Side-chain swaps in an antibody Fv against a Streptomyces DksA C4-type domain protein

The target is a DksA C4-type domain-containing protein from Streptomyces, or possibly one domain of it. The site combines an arginine-bearing stretch of strand and loop with a helical surface carrying both acidic and basic side chains.

Target sequence: MSESSPEERLRALHFLRRVQARHLEETDQWIATEEQRAAEHARRRPPPATPDWALERGERAKPKAIHTSLCWNEFFMQGITREQAIEALTRGGVPACPTCEPDKELGVLD

Starting Fv: VH: QVQLQQSGPRLVRPSQTLSLTCAISGDSISSSSVSWSWIRQSPSRGLEWLGRTYYRSSWKNDYAVSVKSRITVNPDTSRNQFTLQLNSVTPEDTALYYCARAELMGGDPYNFPLEYWGQGTLVTVSS VL: QSALTQPASVSGSPGQSITISCTGTSSDVEDYNLFNWYQQHPDKAPKVLLYEVVFRISGVSSRFSGSKSGNTASLTISGLQAEDQADYHCSSLTDDDLLVFGGGTKLTVL

Predicted structure:
């Protein structure tokens, strides 16, 4: 049984080093990509504040309910003013959400 | 700001095709948040919505039932304008024609107000 | 036939309140809250005042208010002024999301 020579072992170590360096280069490329994405995200303006009152829309964009900020969902709701919420509840025929109870918070009667 | 400028002939003979153009400035016709409509107005019928075009992944059209068999609304993205074609006109098509823009919310057409209107084009259909 | 019925004319004196009605057909009865109101002065394009029954467009006076009961929408003008003399049109959607207008109402300020 012959042992590996020092030169054979050294050649194997140099090969391993080249493989590891290539993997490191690939990792560095992934890091640079993620750093660019993070920088783009950090340059975004802060999101708009959650509105105090919201109009939920159902199918065919029909008004479904009035909400407070407790129920806010930017995908199905439109921010509205306090005046708009009162008008919708009292004159617009739009019901109050039973969970967040905007009618009670606004002091309006059915 | 958004402006709509109309052009087209004022006199059309019966059985011919009425053709009007609405040029848009301050907005893109391809905006996915808006729709582009034609409306006409006559003393006997008041305001009458005719149809619209809008872009949602592809160009879509909706037409009023009363004119659906005769109407075409075409976008022209290269000139940032849209056209009305109304075939086989009769004297009852005599009216003041407007183009107008409405915002859409979400992916579905719905009744948001027509906030921007063209100047109007009076079209007379007569021999 | 128009799907939305408005009175042909209404009149009032300066300082009074007047109401213009817009009644939908049976197809507009089921929870439809998408009535809009337009003001039109002679030789001008219509100008939107209210959308979705109650919401004022930015810059529209709070003297203009809307309401709905059943299939009838109403536009109320309080503190009537000479400049309010105009034609008023309501609009809504059919069940197929097609826009329809009412016949229009001529308001005369005495």
């Amino acid at each position: 049984m012959s042992e590996s020579s020092p030169e054979e072992r050294l050649r194997a170590l140099h090969f391993l080093r080249r493989v590891q360096a290539r993997h490191l280069e690939e990792t560095d490329q992934w890091i640079a990509t993620e750093e660019q994405r993070a920088a783009e995200h950090a340059r975004r303006r802060p999101p708009p504040a959650t509105p105090d009152w919201a109009l939920e829309r159902g199918e065919r964009a029909k008004p479904k309910a009035i909400h407070t900020s407790l129920c806010w969902n930017e995908f199905f709701m439109q921010g509205i003013t306090r005046e708009q919420a009162i008008e919708a509840l009292t004159r617009g025929g739009v019901p109050a959400c039973p969970t967040c109870e905007p009618d009670k918070e606004l002091g309006v009667l059915d | 700001q958004v402006q709509l400028q109309q052009s087209g002939p004022r006199l059309v003979r019966p059985s011919q095709t009425l053709s009007l153009t609405c040029a848009i400035s301050g907005d893109s016709i391809s905006s996915s948040s808006v729709s582009w409509s034609w409306i006409r107005q006559s003393p006997s019928r008041g305001l009458e919505w005719l149809g619209r075009t809008y872009y949602r992944s592809s160009w879509k059209n909706d037409y009023a039932v009363s004119v659906k068999s005769r109407i075409t609304v075409n976008p022209d993205t290269s000139r940032n304008q849209f056209t009305l074609q109304l075939n086989s006109v009769t004297p009852e098509d005599t009216a003041l024609y407007y183009c107008a823009r409405a915002e859409l919310m979400g992916g579905d057409p719905y009744n948001f107000p027509l906030e921007y209107w063209g100047q109007g084009t009076l079209v007379t259909v007569s021999s | 036939q128009s799907a939305l019925t408005q009175p042909a004319s209404v009149s009032g004196s300066p300082g009074q309140s007047i109401t213009i009605s817009c009644t939908g057909t049976s197809s507009d009865v089921e929870d439809y809250n998408l009535f809009n109101w337009y003001q039109q002065h002679p030789d001008k394009a219509p100008k939107v005042l209210l959308y979705e029954v109650v919401f004022r467009i930015s810059g529209v006076s709070s003297r203009f208010s809307g309401s709905k009961s059943g299939n009838t929408a109403s536009l109320t003008i309080s503190g009537l002024q000479a400049e309010d003399q105009a034609d008023y049109h309501c609009s809504s959607l059919t069940d197929d999301d097609l826009l329809v207008f009412g016949g229009g109402t001529k308001l005369t300020v005495l």

Binder residues are marked HC (heavy chain) or LC (light chain), and unmarked residues belong to the target. Numbering runs sequentially along each chain and follows no antibody scheme. All structures and binding changes described here are computational predictions, not experimental observations.

1. The first trial puts histidine in place of HC Lys60 (CDR-H2) and phenylalanine in place of HC Gly106 (CDR-H3). Neither original residue touches the target consistently. Predicted binding is improved, and this becomes the running best. The phenylalanine rests against Arg57 and Gln78, the histidine grazes Arg17, and HC Asp108 takes over the Ala61 contact from HC Tyr110. An aromatic ring suits the flat face of arginine and may contribute, although neither swap is tested alone.

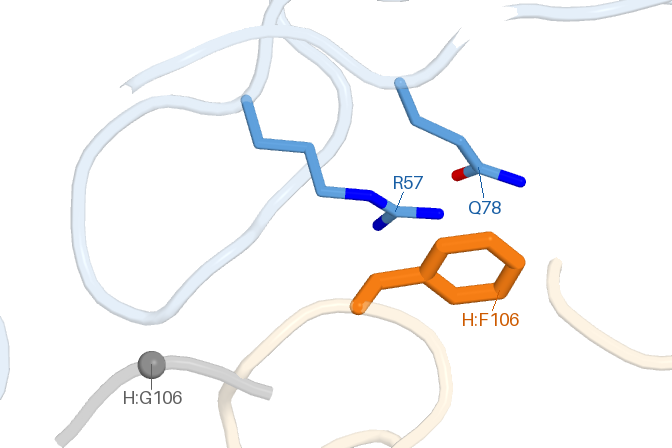
Phenylalanine (orange) in place of HC Gly106 (gray), with target Arg57 and Gln78 (blue). Each close-up shows one of several predicted models, with close polar atoms joined by dashes; the discussion ignores those that don't recur across predictions.

2. Threonine goes in place of HC Ser57, which hydrogen-bonds to Asp28, and lysine in place of LC Asp97 (CDR-L3), which forms a salt bridge with Arg60. The variant is a poorer predicted binder and is dropped. It cannot be placed reliably on the target, plausibly because lysine turns an attraction to Arg60 into a repulsion.

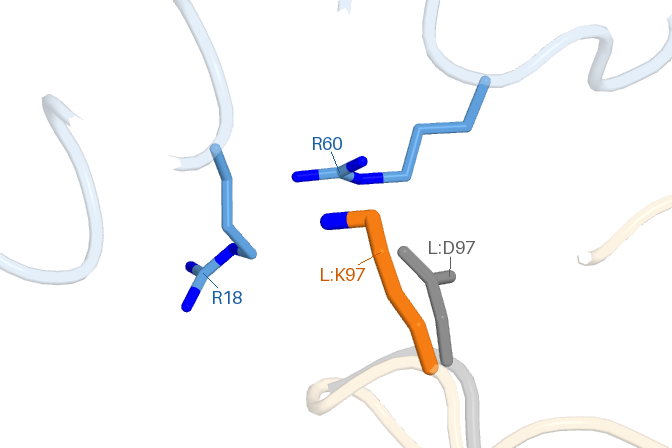
Lysine in place of LC Asp97, overlaid on the earlier pose with Arg18 and Arg60.

3. This trial puts tryptophan in place of HC Asn111, which grazes Ala61, and threonine in place of LC Asp95, which has no lasting contact. Predicted binding is essentially unchanged, so the running best stays. Both new residues only brush Arg60, suggesting that the added bulk finds little to rest on.

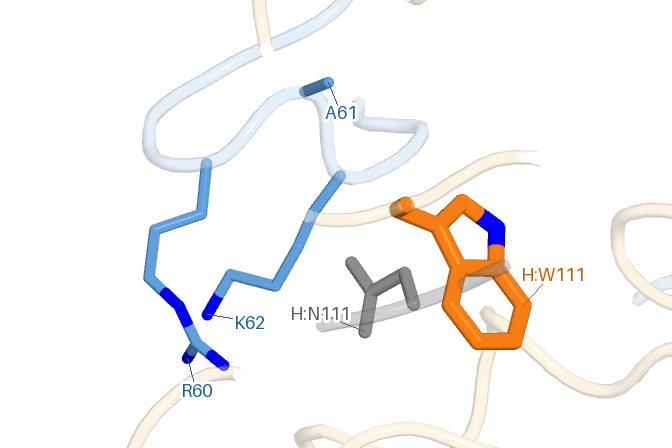
Tryptophan in place of HC Asn111, with Arg60, Ala61 and Lys62.

4. Aspartate goes in place of HC Asn111, beside Ala61, and glutamine in place of LC Arg56 (CDR-L2), which forms a salt bridge with Glu83. The pair is predicted to be severely damaging and is discarded. No dependable bound arrangement emerges. Neutral glutamine cannot preserve the charge pair, a likely cause, though the aspartate may also matter.

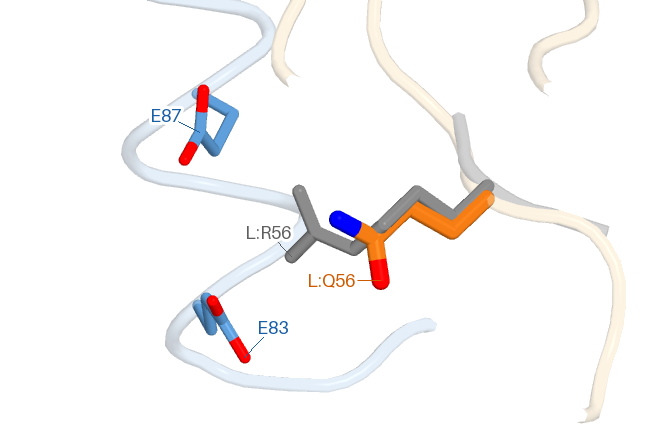
Glutamine in place of LC Arg56, overlaid on the earlier pose with Glu83 and Glu87.

5. The swaps are alanine in place of HC Phe106, which lies against Arg57 and Gln78, and tyrosine in place of LC Arg56, the partner of Glu83. The modelled interaction gets much weaker, and neither is kept. The Fv's position becomes uncertain. Loss of the salt bridge is again a suspect, here confounded with removal of the HC ring.

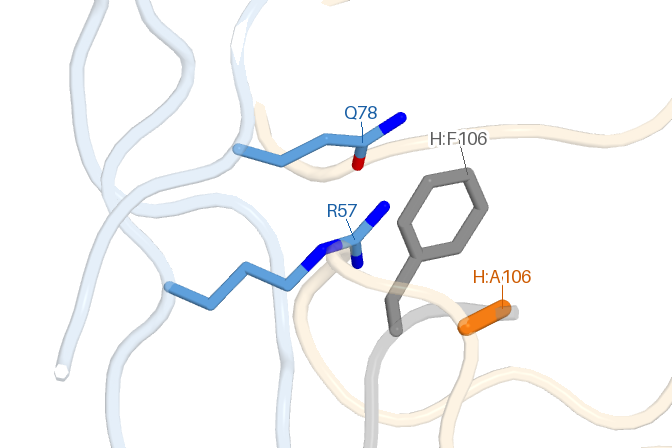
Alanine in place of HC Phe106, overlaid on the earlier pose with Arg57 and Gln78.

6. Lysine goes in place of HC Arg56 (CDR-H2), which rests against Glu25, and isoleucine in place of HC Met105 (CDR-H3), which currently lacks a stable contact. The pair is predicted to be advantageous and enters the running best. The lysine holds no contact, while the isoleucine settles against Arg57 and Ala61. Its branched, less flexible side chain may fit better than methionine, but the two effects are not separated.

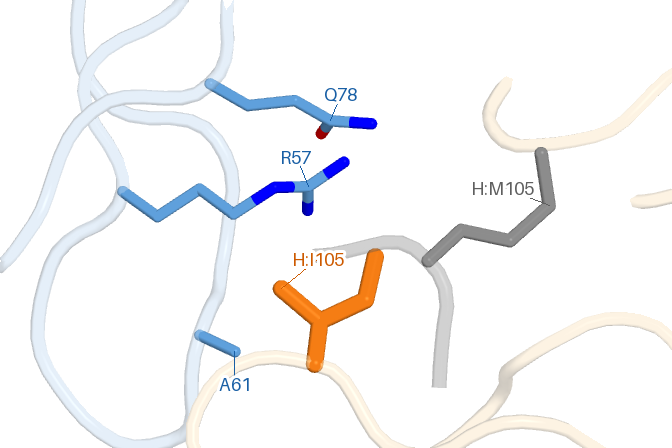
Isoleucine in place of HC Met105, with Arg57, Ala61 and Gln78.

7. This trial puts methionine in place of HC Ile105 and leucine in place of HC Phe112, which touch Arg57 and Ala61 closely and lightly, respectively. It adds phenylalanine in place of LC Tyr51, which grazes Gln78, and tyrosine in place of LC Arg56, now paired with both Glu83 and Glu87. Predicted binding is greatly reduced, and the running best stands. No reliable complex forms, consistent with the other losses of LC Arg56, although any swap could contribute.

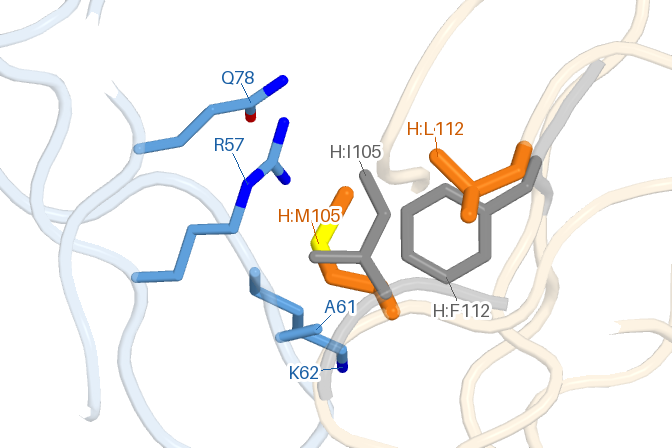
Methionine in place of HC Ile105 and leucine in place of HC Phe112, overlaid on the earlier pose with Arg57, Ala61, Lys62 and Gln78.

8. Leucine goes in place of HC Ile105 and isoleucine in place of HC Phe112, both beside Arg57 and Ala61. Tyrosine goes in place of HC Phe106, now against Arg57, Phe76 and Met77, and phenylalanine in place of LC Tyr32 (CDR-L1), which contacts Lys62. The result is a poorer predicted binder and is set aside. HC Leu105 retains its contacts, and HC Tyr106 keeps Arg57 while hydrogen-bonding to the Phe76 backbone. HC Ile112 and LC Phe32 disengage, however, so several small losses may outweigh the new bond.

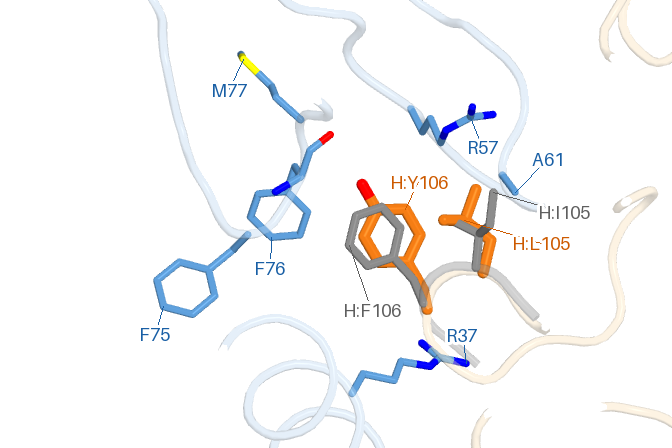
Tyrosine in place of HC Phe106 and leucine in place of HC Ile105, with Arg37, Arg57, Ala61, Phe75, Phe76 and Met77.

9. The swaps are lysine in place of LC Tyr32, which contacts Lys62, and leucine in place of LC Phe55 (CDR-L2), which lies across Leu55, Gln84 and Ala88. They are predicted to be highly damaging and are dropped. The binding geometry is unresolved. Leucine may cover this patch less well than a broad ring, and the new lysine may repel Lys62.

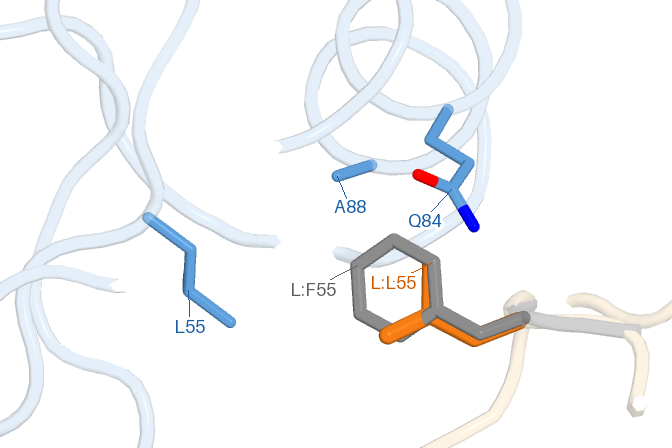
Leucine in place of LC Phe55, overlaid on the earlier pose with Leu55, Gln84 and Ala88.

10. Leucine goes in place of HC Phe106, against Arg57, Phe76 and Met77, and phenylalanine in place of LC Tyr51, near Gln78. Isoleucine goes in place of LC Glu52, which pairs with Arg57 and touches Pro63, and tyrosine in place of LC Asp97, which pairs with Arg60 and Lys62. The modelled interaction gets far weaker, and nothing is carried forward. No convincing placement remains, probably in part because two acids facing basic residues are gone.

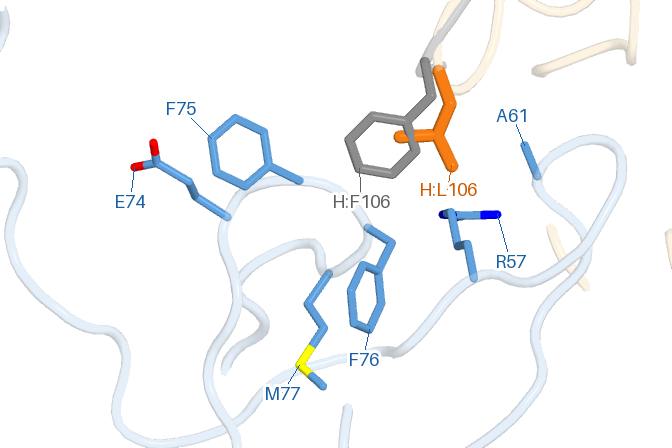
Leucine in place of HC Phe106, overlaid on the earlier pose with Arg57, Ala61, Glu74, Phe75, Phe76 and Met77.

11. This trial puts tryptophan in place of HC Phe112, which brushes Arg57 and Ala61, and isoleucine in place of LC Leu34, which contacts Lys62. The pair is predicted to be tolerated, without displacing the running best. Tryptophan engages both neighbours more fully, and isoleucine shifts to Pro63. Elsewhere, a hydrogen bond to Arg91 appears and one to Gly92 disappears, so gains and losses may cancel.

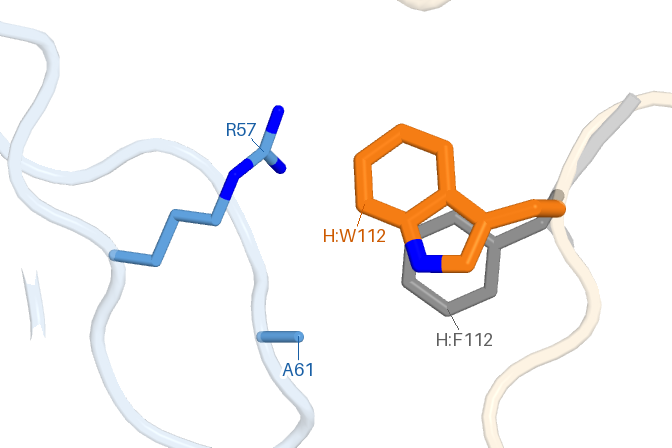
Tryptophan in place of HC Phe112, with Arg57 and Ala61.

12. Tyrosine goes in place of HC Phe112, lightly touching Arg57 and Ala61, and leucine in place of LC Phe55, covering Leu55, Gln84 and Ala88. Predicted binding is sharply reduced, and the variant is discarded. It has no well-defined pose. Both trials containing LC Leu55 behave alike, which points to the lost ring without isolating it.

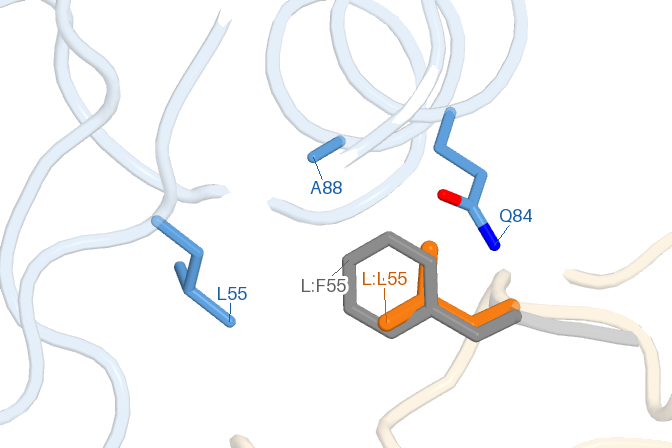
Leucine in place of LC Phe55, overlaid on the earlier pose with Leu55, Gln84 and Ala88.

13. Glycine goes in place of HC Phe106, against Arg57, Phe76 and Met77, and serine in place of HC Asp108, against Arg60 and Ala61. Aspartate goes in place of HC Glu115, which lacks a stable contact, and glycine in place of LC Tyr32, against Lys62. Predicted binding is about unchanged, and the running best stays. The glycines and serine make only glancing contacts. The thinner interface does not explain this outcome, but the HC ring appears dispensable in this combination.

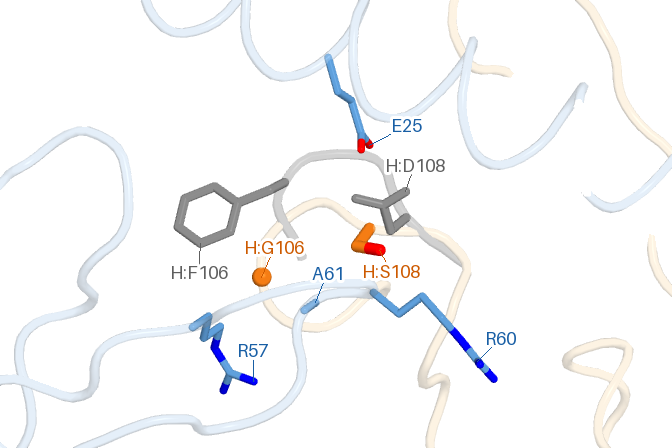
Glycine in place of HC Phe106 and serine in place of HC Asp108, with Glu25, Arg57, Arg60 and Ala61.

14. Asparagine goes in place of both LC Arg56, paired with Glu83 and Glu87, and LC Asp97, paired with Arg60 and Lys62. The modelled interaction gets weaker, and neither swap is kept. LC Asn56 loses touch with the target, and LC Asn97 merely grazes Arg60. Neutral amides seem to be poor substitutes for these salt bridges.

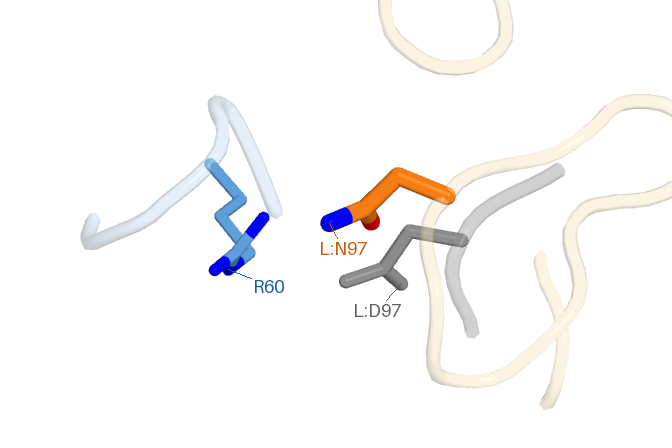
Asparagine in place of LC Asp97, with Arg60.

15. This trial puts serine in place of HC Asp108, against Arg60 and Ala61, and glycine in place of LC Tyr32, against Lys62. It adds tyrosine in place of HC Pro113 and glycine in place of LC Glu30, neither in regular contact. The variant is a much better predicted binder and becomes the running best. The pose shifts, the serine brushes Arg60 and Ala61, and the other new residues hold no contact. Their contacts do not explain the gain; reshaped CDR-H3 and CDR-L1 loops may seat the Fv better.

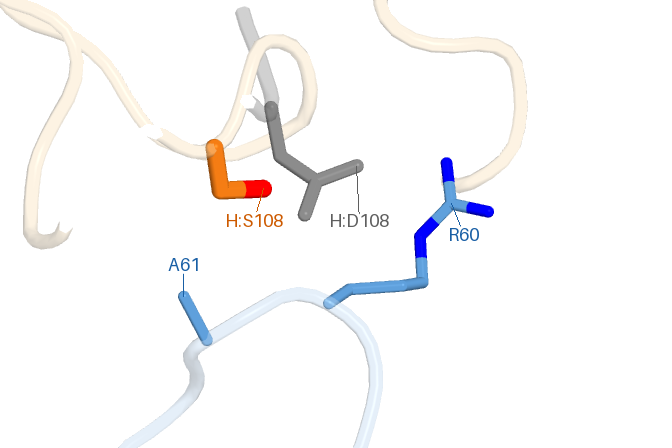
Serine in place of HC Asp108, with Arg60 and Ala61.

16. Tyrosine goes in place of HC Ile105, now only grazing Arg57 and Ala61, and lysine in place of LC Arg56, paired with Glu83. Glutamate goes in place of both HC Ser28 and LC Asp96, which lack lasting contacts. The set is predicted to be strongly damaging and is dropped. The tyrosine skims Arg57, while the lysine and glutamates hold no contact. Positive charge alone seems insufficient at LC position 56, although the other swaps may share responsibility.

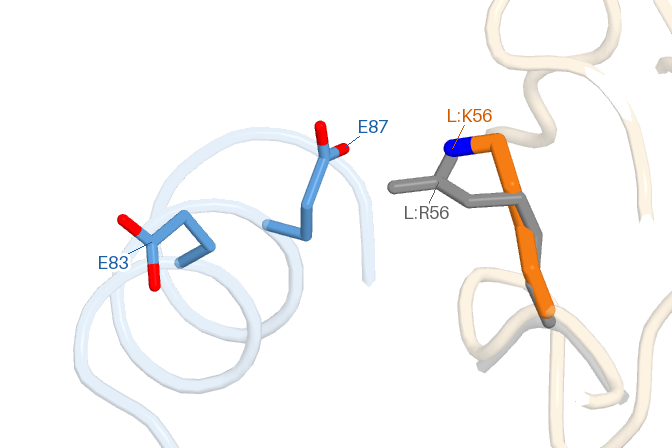
Lysine in place of LC Arg56, with Glu83 and Glu87.

The overall best design comes from trial 15 and is a far better predicted binder than the start. It carries HC Lys56, HC His60, HC Ile105, HC Phe106, HC Ser108, HC Tyr113, LC Gly30 and LC Gly32.

Final Fv: VH: QVQLQQSGPRLVRPSQTLSLTCAISGDSISSSSVSWSWIRQSPSRGLEWLGRTYYKSSWHNDYAVSVKSRITVNPDTSRNQFTLQLNSVTPEDTALYYCARAELIFGSPYNFYLEYWGQGTLVTVSS VL: QSALTQPASVSGSPGQSITISCTGTSSDVGDGNLFNWYQQHPDKAPKVLLYEVVFRISGVSSRFSGSKSGNTASLTISGLQAEDQADYHCSSLTDDDLLVFGGGTKLTVL

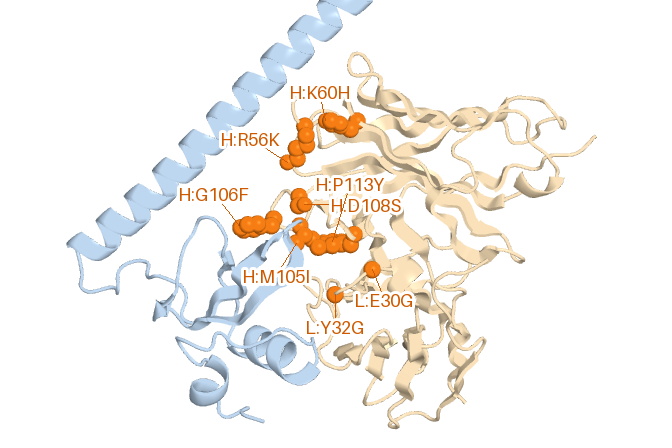
The final complex, with the target pale blue, the binder pale orange and side chains that differ from the start as orange spheres.

The predictions favor a light chain that matches the site's charges: arginine at LC 56 for Glu83, glutamate at LC 52 for Arg57, and aspartate at LC 97 for Arg60. They also favor the ring of LC Phe55 over Leu55 and Gln84. Nearby, LC Val54 rests on the helix and LC Lys68 makes a backbone hydrogen bond with Arg91, though neither is varied.

In CDR-H3, the favored design has isoleucine at HC 105 and phenylalanine at HC 106, whose ring spans Arg57, Ala61 and Phe76 to Gln78 but is not always required. Small residues at HC 108, LC 30 and LC 32 are favored as a group with tyrosine at HC 113. Because every trial combines swaps, these preferences remain inferences. The predictions argue against replacing LC Arg56, even with lysine, shrinking LC Phe55 to leucine, or removing the light-chain acids that face Arg57 and Arg60.